Side-chain changes in a nanobody designed against a Penicillium protein

The target was a gamma-glutamylcyclotransferase AIG2-like domain-containing protein from Penicillium.

Target sequence, possibly a single domain: MEAKSWYPYDFQQALQNSINETDVDWFLNRPDRAPCFLYGASMLPTVLKHHVGLGQSHNIHSTMTQATLFGYQLYEFTESNIPAIIKSPSPKSTVEGLLVFNLDATQRRDLYEIEAGLMHLTPVQVQILQKTQSNTHNFRMVDAGTFTWTSRNCIGLSLVPASVWSVDGFLESPLYRHISSSQHRCDLAEPQLPARDFSYYPADTKQQGDVDLMVRQYGSVHSIEADEPEWF

Starting nanobody, numbered sequentially rather than by an antibody scheme: QVQLQESGGGLVQAGGSLRLSCAASGSTDSILATGWYRQAPGKEREQVAGINLAGKTYYADSVKGRFTISRDNDTVYLQMNSLKPEDTAVYYCAALVRTSSSGSGGTDYWGQGTQVTVSS

Computed backbone of the complex, before any changes:
Amino acid sequence: MEAKSWYPYDFQQALQNSINETDVDWFLNRPDRAPCFLYGASMLPTVLKHHVGLGQSHNIHSTMTQATLFGYQLYEFTESNIPAIIKSPSPKSTVEGLLVFNLDATQRRDLYEIEAGLMHLTPVQVQILQKTQSNTHNFRMVDAGTFTWTSRNCIGLSLVPASVWSVDGFLESPLYRHISSSQHRCDLAEPQLPARDFSYYPADTKQQGDVDLMVRQYGSVHSIEADEPEWF
Amino acid sequence: QVQLQESGGGLVQAGGSLRLSCAASGSTDSILATGWYRQAPGKEREQVAGINLAGKTYYADSVKGRFTISRDNDTVYLQMNSLKPEDTAVYYCAALVRTSSSGSGGTDYWGQGTQVTVSS
């Protein structure tokens, strides 16, 4: 994904960020700090901060980096254009997004409550381009959590021909403007979040108990093979 | 198990071109990225180019615009143009595979290397 000069500064920084391998090791060794792979609106740092209750001045983009998820295909809901990913039988199918390090359990719970209405928290392995100690780069596989569509019912989902969800339209949307305005007004270190407007996310509130369980289980790094293991 | 075999190294005059090849064999379906690394005498090994299974490429600043990495099935190529004496090194092919845990260093299998010498 290319950083365009008209993108928000924090998003440009996240897209261009390469985290050095020592810091990647440090983030992965922190207890209860499992990384999250994001491929929709929450990969925008302003949106992510709004969702997890962080103020405008918080530098979250320094702990974000571009990532590739293999063996998944990108879809979007036809009516809302909200992205979703579905496991693909082809290992060559990919989704491009951002990996976020260093979110605490509360922040991951808040993110889960936004993303998980029709999505399931899924352990995955993503590829990043990290900076080496010799000031060069290499690819690295990192265990992470993400949000996937696992229902057999795919009515209302359309295949996205690209491997990346288009942010350009969302950045011009009234929803992004609202979120960005709320971030500028909320300049205190103590975040006061407005009532979340998820009208563009289909919500399933029947799963609140499952939400709490999955957040607790996701709180440690898990790499689970594709045998569809239970969430515990 | 993955085996990697480099070929295409040699001696070339400055400004010349070489094309390196990395043929992979064995469990090649597990390869998620392939890279070219180089090591000059007395220096640390550095990645000069990489390509992942999605076709995303990386180039070190020192070779950007002169080197091109590409993949055709199980073979990865490095086209090296406008070669300079400072490009003289042993060039290694390396592969990254999917693992059950997060690793460090970013590569799992290495070729034996091929010498590239650029005379001025």

Nothing was tested at the bench; all structures and effects on binding were predicted by a model.

1. The first step made two swaps in the binder, Leu53Asp/Ser101Gly. Leu53, in CDR2, had rested against the target's Phe70 and Lys92, while Ser101, in CDR3, had only grazed the target's Gln125. Relative to the starting design, predicted binding improved, and this variant became the parent sequence, the best design so far and the basis for further swaps. Asp53 kept both neighbours and formed a salt bridge with Lys92, and the backbone of Gly101 hydrogen-bonded to Gln125. Elsewhere in CDR3, Thr99, Gly103 and Ser104 gained hydrogen bonds to the target's Gln125, Met141 and Gln130, respectively. Glycine may have let the loop settle against these strands, but the step could not apportion credit between the swaps.

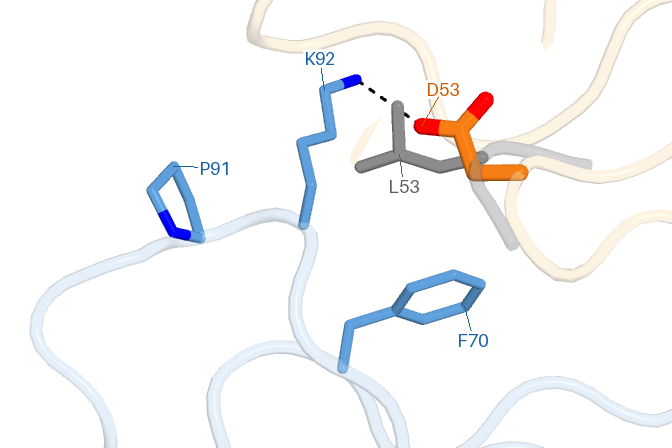
Leu53Asp beside the target's Phe70, Pro91 and Lys92, with the old side chain in gray, the new one in orange and target residues in blue. Throughout, dashed lines are the polar contacts of just the one model drawn; a bond that most other predictions lack is treated as absent in the text.

2. Ile51Phe altered a CDR2 residue that had made only marginal contact with the target's Phe139. This swap was predicted to weaken binding greatly, and it was discarded. The model could not place the variant reliably, so contacts offered no explanation. Position 51 commonly faces into the nanobody fold, where a larger ring might have displaced the loop.

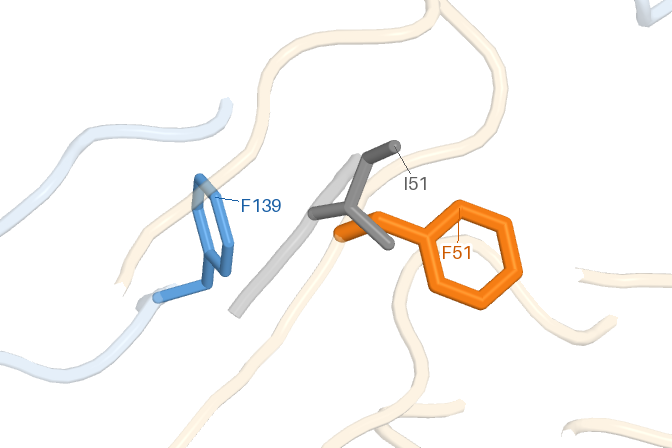
Ile51Phe and the target's Phe139.

3. Asp29Tyr/Gly105Ile changed CDR1 and CDR3 together. The backbone of Asp29 had hydrogen-bonded to the target's Lys92, and Gly105 had lain lightly along the target's Gln130, Asn138, Phe139 and Arg140. The computed result was a large loss of binding, and the parent sequence stood. No dependable complex emerged. Isoleucine may have crowded a close approach between loop and strand, although the tyrosine could equally have been responsible.

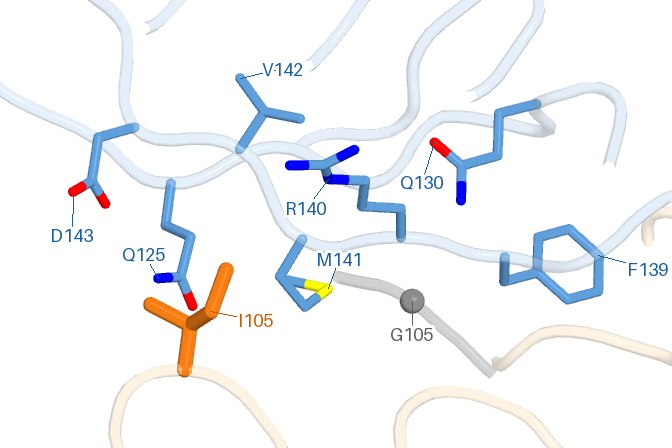
Gly105Ile, laid onto the earlier design's pose, with the target's Gln125, Gln130 and Phe139 through Asp143.

4. Gly50Tyr/Gly105Val replaced two binder glycines. Gly50, in CDR2, had brushed the target's Phe139, and Gly105 had skimmed Gln130 and Asn138 through Arg140. Carrying these swaps, the binder was predicted to bind far worse than the parent sequence, and neither was kept. Its position on the target was uncertain. Both swaps added bulk near Phe139, so crowding was plausible at either site.

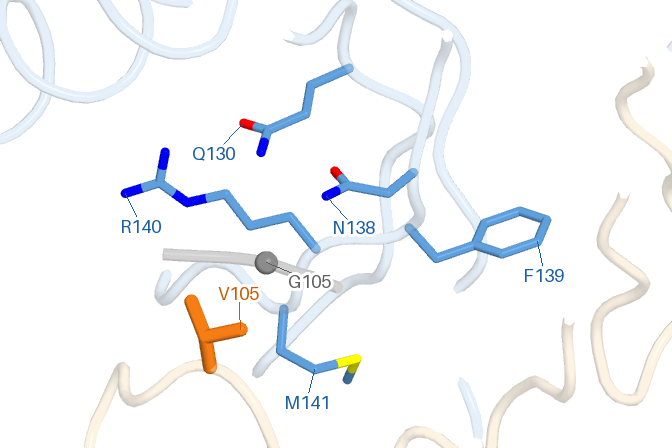
Gly105Val, laid onto the earlier design's pose, with the target's Gln130 and Asn138 through Met141.

5. Gly101Val put a branched side chain on the CDR3 residue whose backbone had hydrogen-bonded to the target's Gln125. Relative to the parent sequence, modelled binding deteriorated sharply, and glycine was retained. No trustworthy arrangement was found. Valine takes more space and allows fewer backbone angles than glycine, and either property might have disturbed the loop.

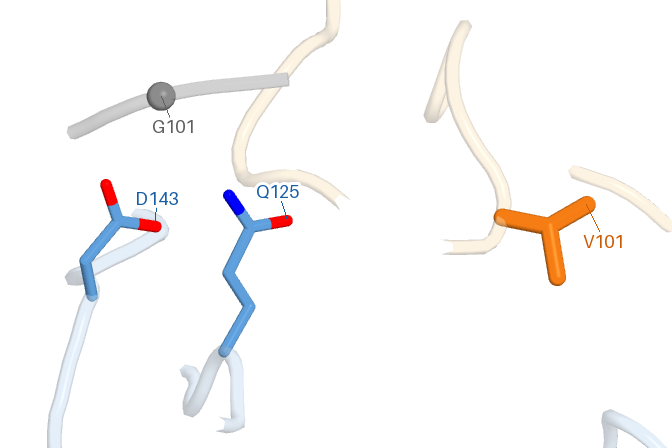
Gly101Val, laid onto the earlier design's pose, with the target's Gln125 and Asp143.

6. Leu96Thr changed a residue at the base of CDR3 that had nestled against the target's Phe139 and Met141. The swap was predicted to weaken binding severely and was dropped. The variant could not be positioned with confidence. Threonine, being shorter and more polar, probably covered these hydrophobic side chains less well than leucine.

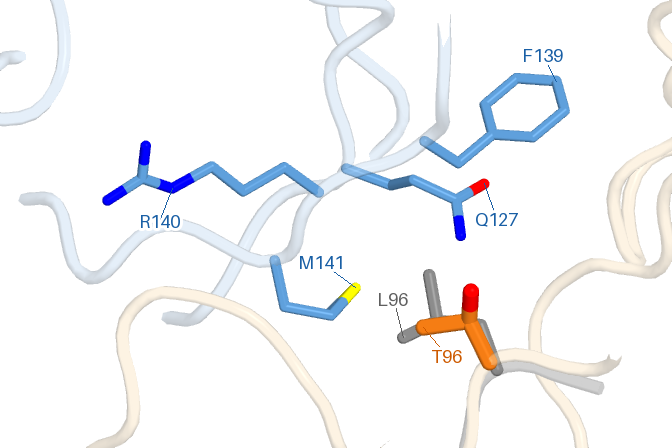
Leu96Thr among the target's Gln127, Phe139, Arg140 and Met141.

7. Asn52Asp exchanged an amide for a carboxylate in CDR2. Asn52 had hydrogen-bonded to the target's Gln127 and leaned on its Phe139. The prediction for this swap was a large loss, so asparagine stayed. The model settled on no reliable binding mode. Aspartate has nearly the same shape, which suggested that the cost lay in losing a hydrogen-bond donor or in burying a charge beside an aromatic ring.

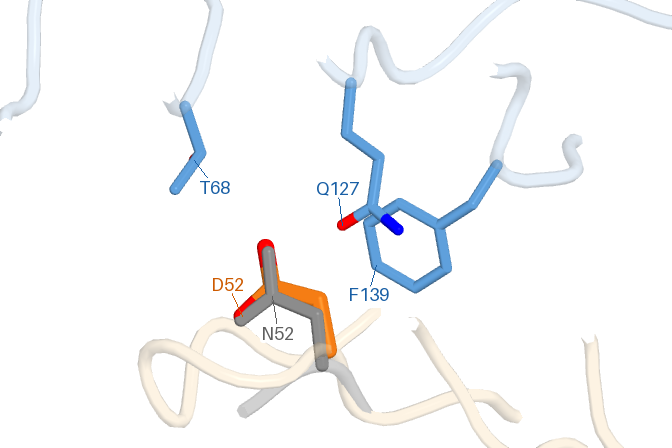
Asn52Asp, laid onto the earlier design's pose, with the target's Thr68, Gln127 and Phe139.

8. Gly101Pro returned to the CDR3 glycine and its backbone hydrogen bond with the target's Gln125. With proline there, the binder was expected to bind far worse than the parent sequence, which was kept. Pro101 only grazed the target's Gln125 and Asp143, and the backbone hydrogen bonds from binder Gly103 to Met141 and from Ser104 to Gln130 also disappeared. Proline lacks an amide hydrogen and stiffens the chain, and it seemed to pull the neighbouring residues out of alignment.

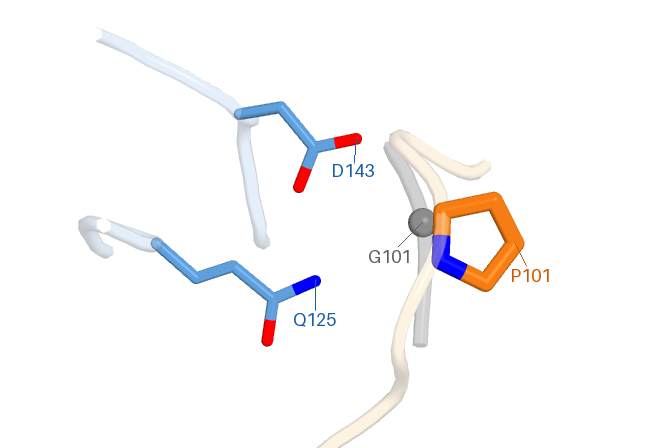
Gly101Pro with the target's Gln125 and Asp143.

9. Gly101Asn placed a polar side chain at the same binder position, where glycine had engaged the target's Gln125 through its backbone. Relative to the parent sequence, predicted binding fell steeply, and the swap was rejected. No credible complex was obtained. Since valine, proline and asparagine had all fared badly despite their different chemistry, the site probably required very small size or glycine's flexibility.

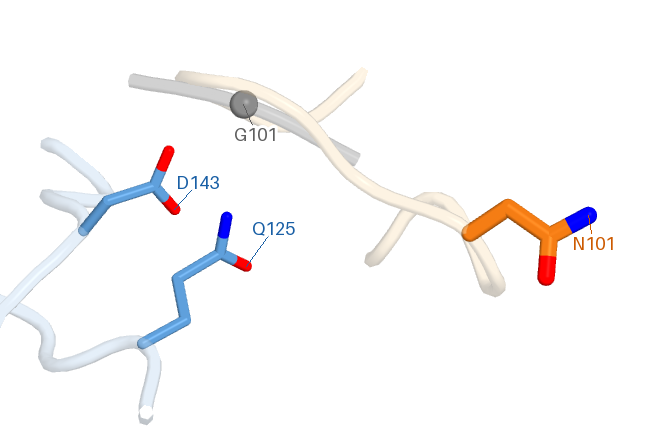
Gly101Asn, laid onto the earlier design's pose, with the target's Gln125 and Asp143.

10. Lys56Arg preserved the positive charge of a CDR2 residue that had been in faint contact with the target's Gln66 and Phe139. The swap was predicted to strengthen binding and entered the parent sequence. Arg56 lay against the target's Leu129, binder Asn52 gained a hydrogen bond to Thr68, and binder Tyr58 came into contact with Thr136. Arginine's longer reach and flat guanidinium group may have seated CDR2 more snugly.

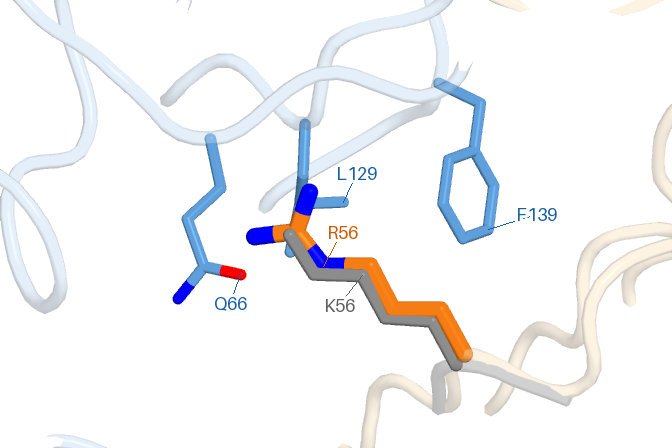
Lys56Arg with the target's Gln66, Leu129 and Phe139.

11. Asp53Leu restored the original CDR2 residue. Asp53 had touched the target's Phe70 and formed a salt bridge with its Lys92. The computed outcome was a gain in binding, and this variant became the parent sequence. Leu53 contacted both residues, although the salt bridge was gone, as was the contact between binder Tyr58 and Thr136. Hydrophobic contact with the ring and the lysine's aliphatic stem was apparently worth more than the ion pair. This suggested that the first step owed its gain to Ser101Gly, though that swap was never made alone.

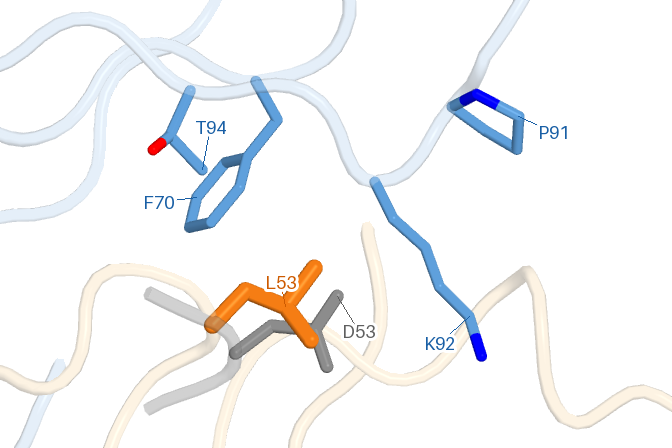
Asp53Leu with the target's Phe70, Pro91, Lys92 and Thr94.

12. Ala33Val/Gly105Ser slightly enlarged two binder residues. Ala33, in CDR1, had sat against the target's Phe139, and Gly105 had passed lightly over Gln130 and Asn138 through Arg140. Carrying the pair, the binder was predicted to bind much worse than the parent sequence, and both swaps were set aside. Val33 still met Phe139, while Ser105 hydrogen-bonded to Asn138 and touched Arg140. Binder Arg56 also reached Phe139, and Ser102 gained a hydrogen bond to Asp143. However, binder Leu96 lost Phe139 and Met141, and Thr99 lost its backbone hydrogen bond to Gln125. One or both swaps may have wedged the base of CDR3 away, at a cost the new contacts did not repay.

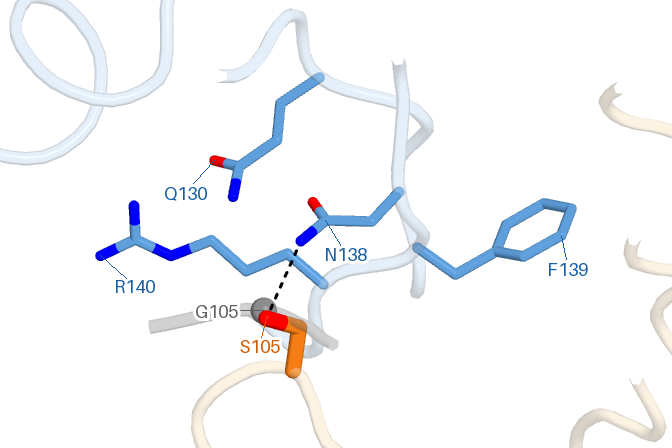
Gly105Ser with the target's Gln130, Asn138, Phe139 and Arg140.

13. Leu53Phe introduced an aromatic ring where the binder's leucine had touched the target's Phe70 and Lys92. Relative to the parent sequence, modelled binding declined, and leucine remained. Phe53 kept Lys92 but lost Phe70, while binder Tyr58 regained Thr136. The rigid ring presumably fitted less well than leucine, so hydrophobicity alone was not sufficient.

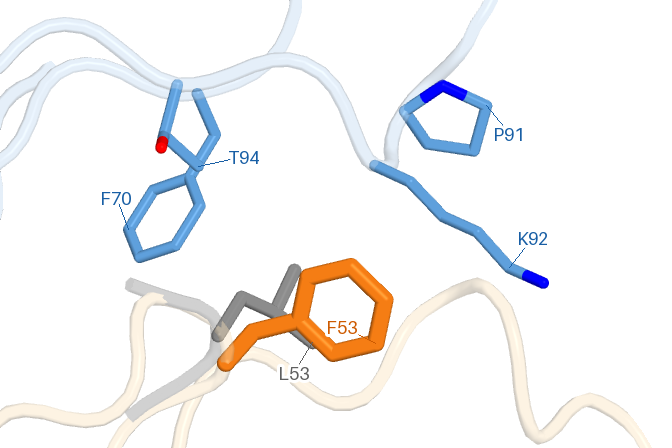
Leu53Phe with the target's Phe70, Pro91, Lys92 and Thr94.

14. Thr99Leu/Gly105Ile made two CDR3 positions hydrophobic. Thr99 had hydrogen-bonded to the target's Gln125 through both backbone and side chain, and Gly105 had skirted Gln130 and Asn138 through Arg140. The pair was predicted to weaken binding greatly and was not adopted. Leu99 made no stable contact, and Ile105 merely brushed the target's Gln125 and Met141. Binder Ser102 lost its hydrogen bonds to Asp143, and Gly103 its bond to Arg140. The loop appeared to have shifted, whether from the missing hydroxyl, the added bulk or both.

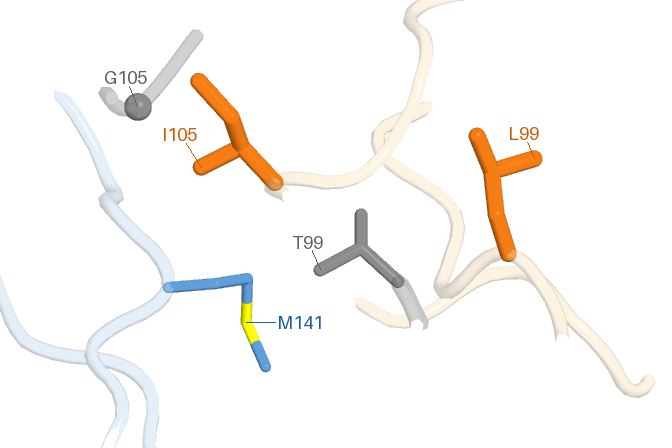
Thr99Leu/Gly105Ile, with the old binder laid onto the new pose and the target's Met141 drawn.

The best design was that of step 11, which differed from the start by Lys56Arg/Ser101Gly. It had a confidently modelled interface and was predicted to bind far better than the starting nanobody.

Final sequence: QVQLQESGGGLVQAGGSLRLSCAASGSTDSILATGWYRQAPGKEREQVAGINLAGRTYYADSVKGRFTISRDNDTVYLQMNSLKPEDTAVYYCAALVRTSGSGSGGTDYWGQGTQVTVSS

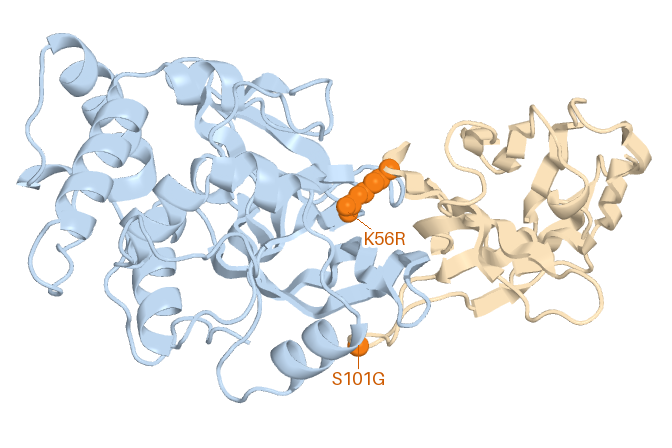
The whole final complex, with the target in pale blue, the binder in pale orange and the side chains that differ from the start as orange spheres.

The predictions favored a binder that covered the target's exposed hydrophobic residues with closely fitting side chains. Binder Leu96 lay on Phe139 and Met141, supported by Ala33 on Phe139 and Leu32 on Phe70 and Met141. At position 53, facing the target's Phe70 and Lys92, leucine was preferred to aspartate or phenylalanine. Position 52 favored a neutral amide, which bonded to the target's Thr68 and Gln127. Position 56 favored arginine, which lay on Leu129 and bonded to the backbone of Gln66. Binder Tyr58, never varied, covered Leu129 and His137 through Phe139.

The predictions also favored a slender, flexible CDR3 that hydrogen-bonded to the target's strands largely through its backbone. Binder Thr99 and Gly101 engaged Gln125, Ser102 engaged Asp143, Gly103 engaged Arg140 and Met141, Ser104 engaged Gln130, and Gly106 engaged Phe139. The changes to avoid were a larger or more rigid residue at binder position 101, an aromatic ring at 51, a negative charge at 52 and a short polar residue at 96. Every variant that replaced Gly105 also fared badly, but each carried a second swap, so the case for preserving that glycine, like that for Asp29, Ala33, Gly50 and Thr99, remained suggestive.